# Reading an antibody interface on mouse protocadherin beta-6

The antibody Fv discussed here covers a patch of strands and adjoining loops on a cadherin domain of mouse protocadherin beta-6. That surface mixes charged side chains and a pair of histidines with a hydrophobic group of isoleucine, valine and phenylalanine.

Target sequence: IRYSIPEETESGYLVAHLAKDLGFRVGELATRRARIHHRGNKELLQLDVETGNLLLKEKPDREALCGATEPCVLHFQIILENPVQFFQTELQLTDINDHSPEF

Starting Fv: VH: QVQLVQSGAEVKKPGASVKVSCKASGYTSTKDYINWVRQATGQGLEWMGWIDLKYGAEGYAQKFQGRVTMTRNTSISTAYMELSSLRSEDTAVYYCARELESSMIIVLLYWGQGTTVTVSS VL: QSVLTQPPSVSAAPGQKVTISCSGSSSNIGDLSVSWYQQLPGTAPKLLIYDDDERPSGIPDRFSGSKSGTSATLGITGLQTGDEADYYCGTQDQESQQALVFGGGTKLTVL

All structures and binding effects described here are computed, not measured. Numbering is sequential along each chain, with no antibody scheme applied, and binder residues are labelled heavy or light. Each round makes a substitution in the template, meaning the best design so far.

At the start, the heavy chain meets target Arg33, Glu81 and Asn82, while the light chain covers target Val84 and Phe86. Both chains reach the target stretch from His37 to Lys42.

## Around target Arg33 and Phe86

For round 1, consider heavy Y33H. Relative to the starting template, predicted affinity is sharply lowered. Heavy Tyr33, in CDR-H1, lies against target Arg33, a loop residue. An aromatic face suits arginine because it can stack with the flat, positively charged guanidinium group. Histidine's smaller ring may do this poorly, but the variant has no reliable modelled pose from which to read new contacts.

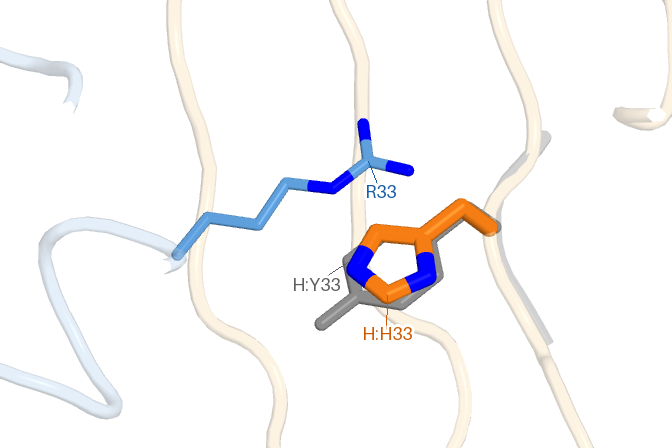
Heavy Y33H beside target Arg33, with the old side chain in gray, the new one in orange and the target in blue. The close-ups each come from a single predicted structure, whose polar contacts are dashed; the text follows the consensus of the predictions, so the two can differ.

If heavy Y33K is made instead, in round 2, binding is expected to be severely compromised. Again the Fv cannot be placed with confidence. Lysine removes the ring and would bring a positive charge toward target Arg33, and either could contribute. The starting design remains the template.

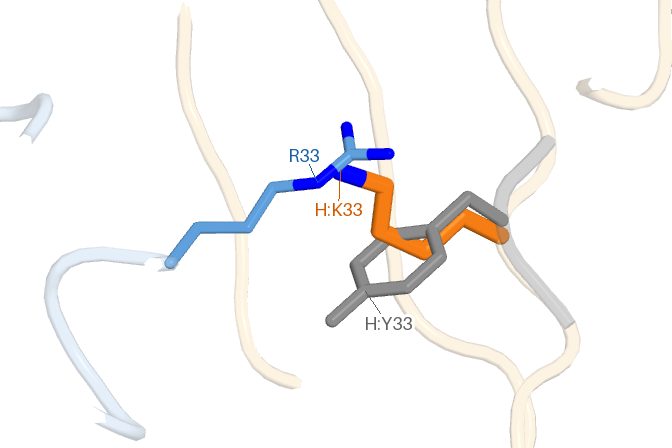
Heavy Y33K near target Arg33, with the variant laid onto the template's pose.

As for light Q92F in round 3, the Fv ends up binding better in the prediction. Light Gln92, in CDR-L3, rests against target Phe86 alone. Phenylalanine keeps that contact and also reaches target Ile79 and Val84. The likely benefit is that a nonpolar ring covers this hydrophobic patch more fully than a polar amide can. Light Phe92 joins the template.

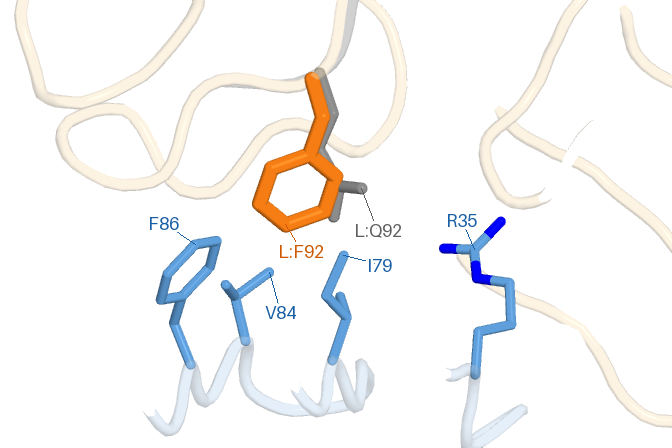
Light Q92F with target Arg35, Ile79, Val84 and Phe86.

In round 4, consider heavy Y33Q. Computed affinity falls far below that of the new template. The tyrosine contact with target Arg33 gives way to an uncertain pose. Glutamine is neutral and can form hydrogen bonds, so the result suggests that polarity alone cannot stand in for the ring.

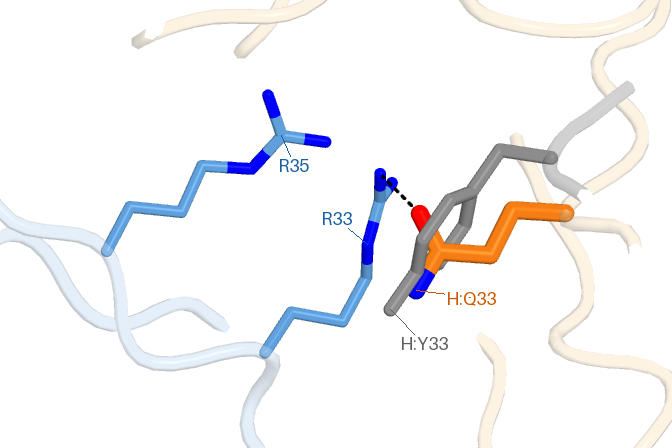
Heavy Y33Q with target Arg33 and Arg35.

If heavy E99D is made, as in round 5, binding is predicted to suffer. Heavy Glu99, in CDR-H3, forms a salt bridge with target Arg33, and so does the aspartate, so the contacts alone do not explain the drop. Aspartate is one methylene shorter and may reach the arginine with poorer geometry. The template keeps glutamate.

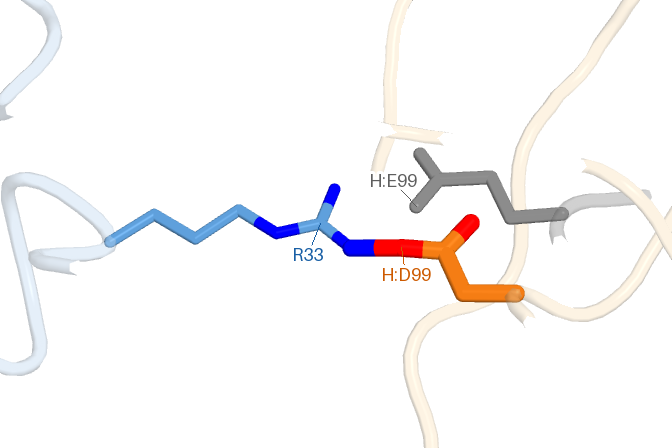
Heavy E99D beside target Arg33.

## The light-chain loops

As for light D51A in round 6, the Fv is predicted to bind about as well as before. Light Asp51, in CDR-L2, pairs with target Lys42, whereas alanine sits against target Asn41. Heavy Met104 also loses its contact with that lysine. The salt bridge apparently adds little, as often happens when water competes for both charges. The substitution is not carried forward.

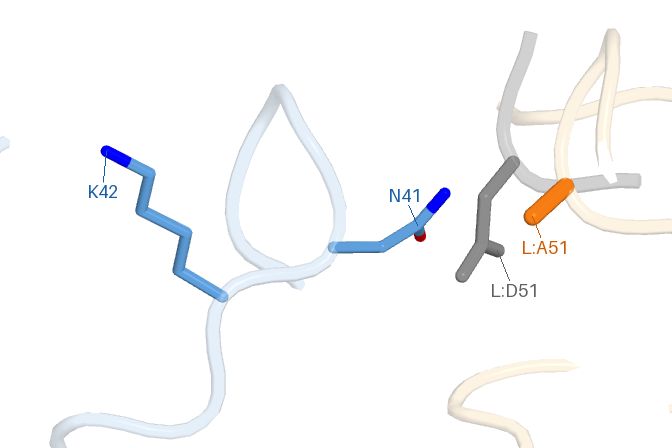
Light D51A with target Asn41 and Lys42.

Round 7 takes up light D31E, and modelled affinity is neither raised nor lowered appreciably. Light Asp31, in CDR-L1, forms a salt bridge with target Arg39 in the starting model, but in the current template it only grazes target His37, Arg39, Gln77 and Gln88. The longer glutamate lies against target Phe86 and hydrogen-bonds to target Gln88. The cost of ordering a more flexible side chain may offset those contacts, and aspartate stays.

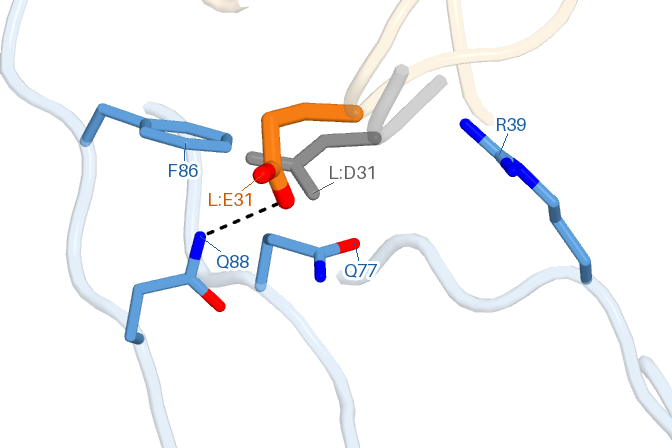
Light D31E with target Arg39, Gln77, Phe86 and Gln88.

If light Q97F is made, in round 8, binding is expected to be essentially untouched. Light Gln97, in CDR-L3, rests on target Val84 and hydrogen-bonds to its backbone. Phenylalanine keeps the packing but gives up the hydrogen bond, plausibly an even trade. Unlike the same exchange at light position 92, it reaches no additional target residues. The template is unchanged.

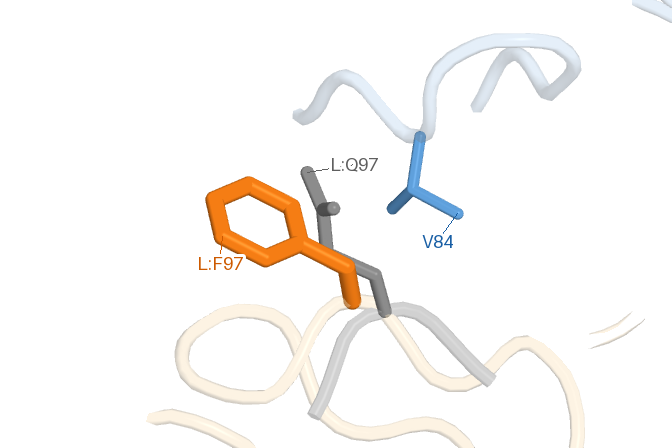
Light Q97F beside target Val84.

As for light L32H in round 9, the Fv ends up with weaker predicted binding. Light Leu32, in CDR-L1, fits against target His37 and Phe86, both on strands, while histidine only brushes target His37 and Ile79. Elsewhere, heavy Met104 loses target His38 and Lys42, and light Asp51 loses its salt bridge. Since the contacts with target Lys42 disappear without evident cost in round 6, the loss of leucine's nonpolar fit is a likelier cause. Leucine is retained.

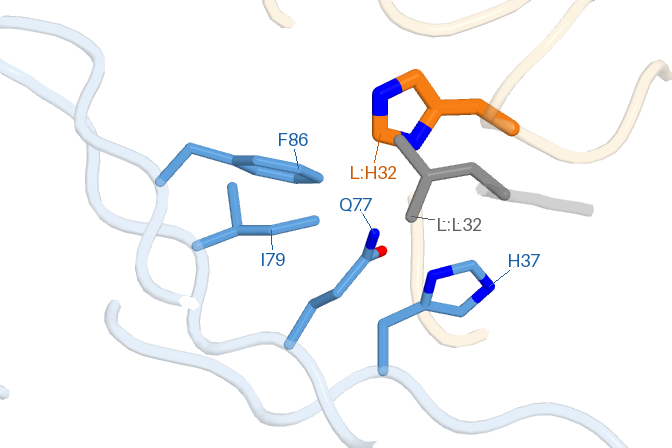
Light L32H with target His37, Gln77, Ile79 and Phe86.

## The heavy chain at target Arg33 and Glu81

For round 10, consider heavy W50R. Relative to the template, predicted affinity is greatly lowered. Heavy Trp50, in CDR-H2, lies against target Arg33 and Glu81 and hydrogen-bonds to the glutamate. Its indole offers both a broad face and an NH donor. Arginine could in principle pair with target Glu81, but it would also crowd target Arg33 with like charge, and no dependable pose emerges.

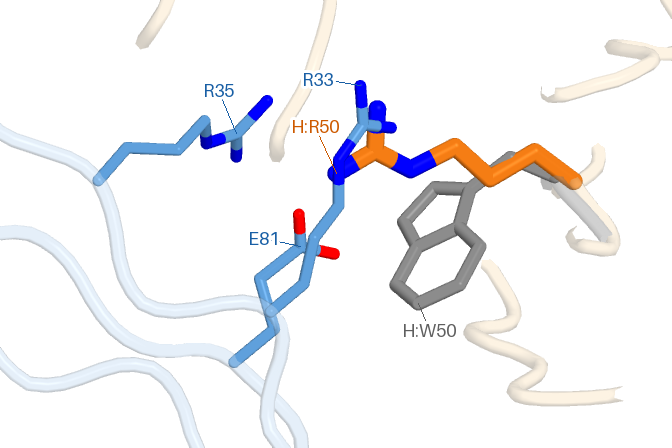
Heavy W50R laid onto the template's pose, with target Arg33, Arg35 and Glu81.

If heavy W50M is made, in round 11, computed binding is again badly compromised, and the pose is unresolved. Methionine is hydrophobic but offers no ring to target Arg33 and no donor to target Glu81. With both a charged and a neutral replacement faring so poorly, loss of the indole is the simplest shared explanation. Tryptophan stays.

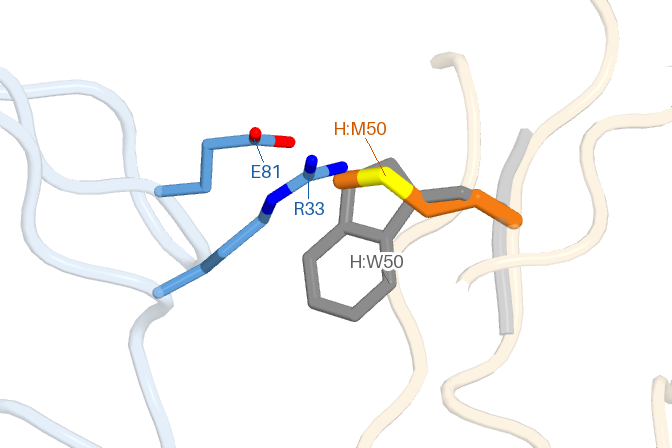
Heavy W50M laid onto the template's pose, with target Arg33 and Glu81.

As for heavy Y33E in round 12, the Fv is predicted to bind far worse. A negative charge might seem a natural partner for target Arg33, yet this variant also lacks a trustworthy placement. Histidine, lysine, glutamine and glutamate all give the same result despite their different charges, which points to tyrosine's large aromatic face as the feature that matters. The template keeps it.

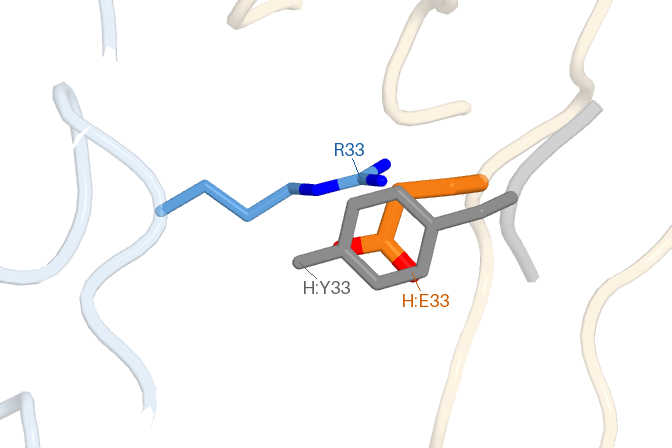
Heavy Y33E beside target Arg33.

## CDR-H3 and CDR-L1 along the target His37 strand

In round 13, consider heavy M104D. Relative to the template, predicted affinity is raised. Heavy Met104, in CDR-H3, lies across target His37, His38 and Lys42. Aspartate settles against target Ile36 and His37 and hydrogen-bonds to the backbone of target His38. Where a strand gives way to a loop, backbone groups can be left available, and a short acceptor may suit them better than a long nonpolar chain. Heavy Asp104 joins light Phe92 in the template.

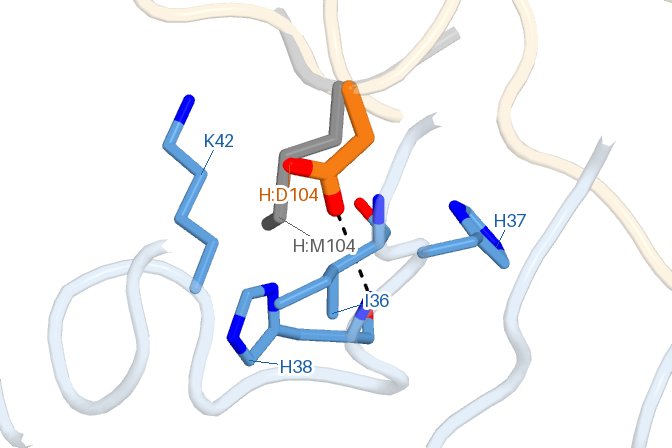
Heavy M104D with target Ile36, His37, His38 and Lys42.

If heavy S102Q is made, in round 14, modelled binding is left much as it was. Heavy Ser102, also in CDR-H3, has no consistent contact with the target, and glutamine only just reaches target Lys42. So glancing an approach probably buries too little surface to matter. Serine remains.

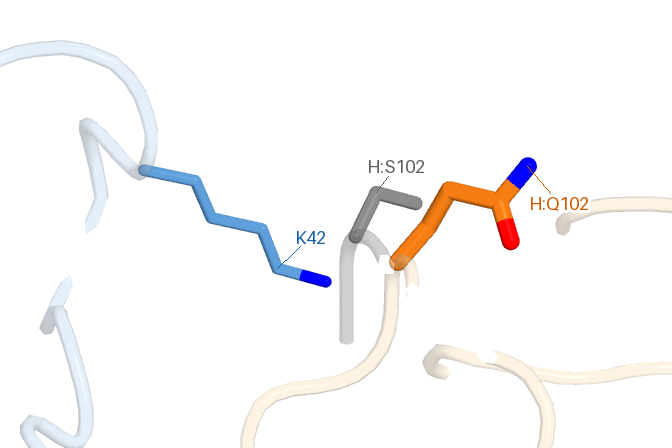
Heavy S102Q near target Lys42.

As for heavy I106L in round 15, the Fv ends up binding worse by prediction. Both heavy Ile106 and its replacement make only marginal contact with target Arg33 and Arg35. The visible difference lies elsewhere, where heavy Tyr55 loses a hydrogen bond to target Glu50. Moving the side-chain branch point may shift CDR-H3 or the seating of the Fv, but the local contacts do not settle it. Isoleucine stays.

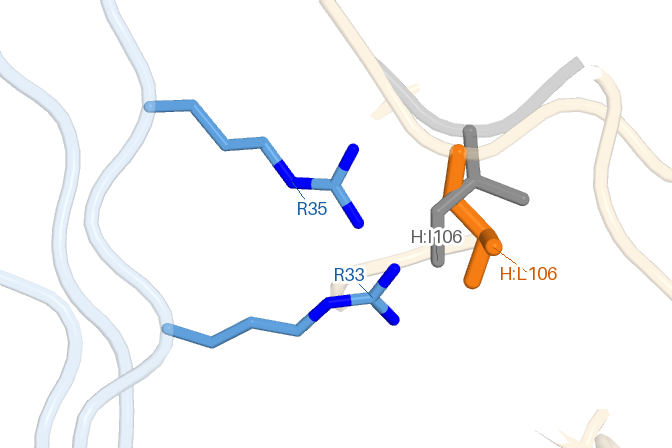
Heavy I106L with target Arg33 and Arg35.

Round 16 turns to heavy I106P, and computed affinity is about level with the template's. Proline likewise skims target Arg33 and Arg35. Heavy Asp104 gains a backbone hydrogen bond to target Arg35, and light Phe92 gains contact with target Glu81, without a net benefit. Proline and beta-branched isoleucine both restrict the backbone more than leucine does, so loop shape could account for both rounds. Proline is not adopted.

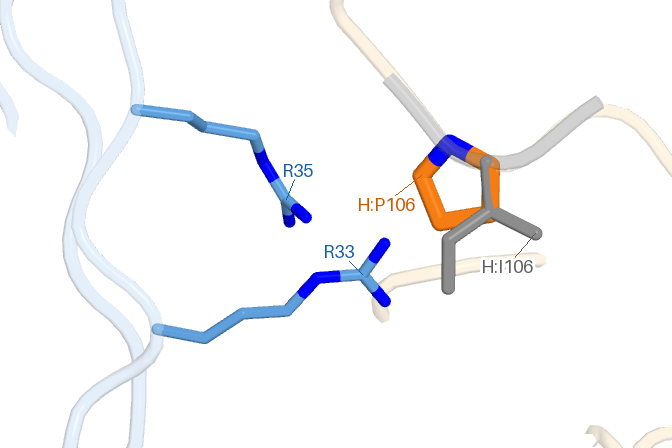
Heavy I106P with target Arg33 and Arg35.

If light S33E is made, in round 17, binding is predicted to improve. Light Ser33, in CDR-L1, hydrogen-bonds to target His37 in the starting model but scarcely reaches it in the current template. Glutamate both lies against that histidine and hydrogen-bonds to it. Its extra length plausibly closes the gap, with the methylenes supplying packing and the carboxylate acting as acceptor. Light Glu33 is carried forward.

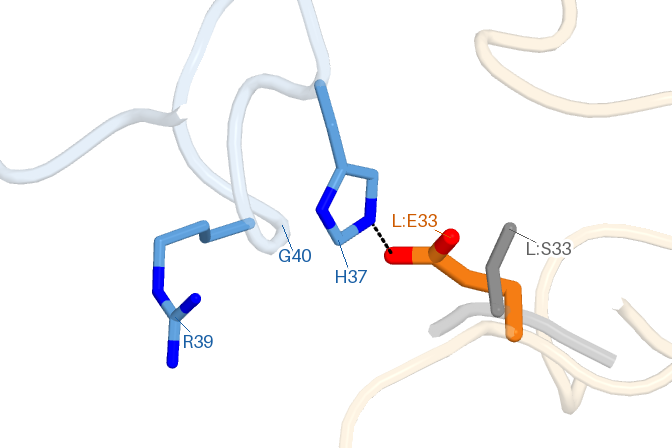
Light S33E with target His37, Arg39 and Gly40.

## The interface as a whole

The best design of the series combines light Q92F, heavy M104D and light S33E. Its predicted binding is far better than that of the starting Fv, and its interface is modelled with confidence.

Final Fv: VH: QVQLVQSGAEVKKPGASVKVSCKASGYTSTKDYINWVRQATGQGLEWMGWIDLKYGAEGYAQKFQGRVTMTRNTSISTAYMELSSLRSEDTAVYYCARELESSDIIVLLYWGQGTTVTVSS VL: QSVLTQPPSVSAAPGQKVTISCSGSSSNIGDLEVSWYQQLPGTAPKLLIYDDDERPSGIPDRFSGSKSGTSATLGITGLQTGDEADYYCGTFDQESQQALVFGGGTKLTVL

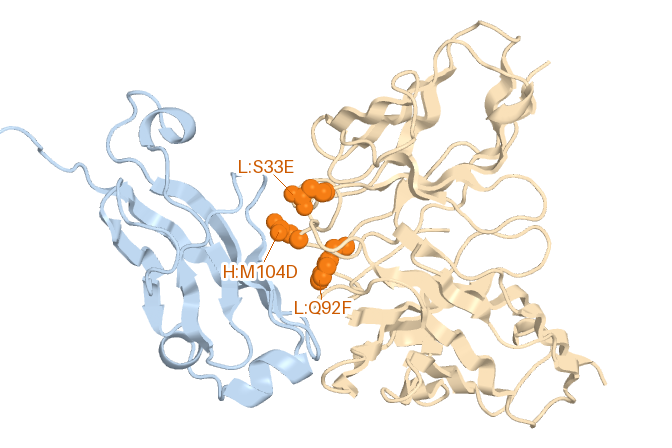
The whole final complex, with the target in pale blue, the Fv in pale orange and the side chains that differ from the start as orange spheres.

The predictions favor a binder that surrounds target Arg33 with large aromatics and a long acid: heavy Tyr33, heavy Trp50 and heavy Glu99. Over target Ile79, Val84 and Phe86 they favor a nonpolar ring at light position 92, with light Leu32 spanning target Phe86 and His37. Around target His37 and His38 they favor hydrogen-bond acceptors, a short one at heavy position 104 and a longer one at light position 33. Heavy Asp104 sits close to the like charge of target Glu43 in the final model, so its advantage probably reflects specific hydrogen bonds more than a general preference for acids.

The substitutions to avoid, by the same predictions, are above all those that remove either heavy-chain aromatic, followed by shortening heavy Glu99, histidine at light position 32 and leucine at heavy position 106. Light positions 31, 51 and 97 and heavy position 102 each tolerate the one substitution tried, so an added contact or a lost salt bridge there need not change predicted affinity.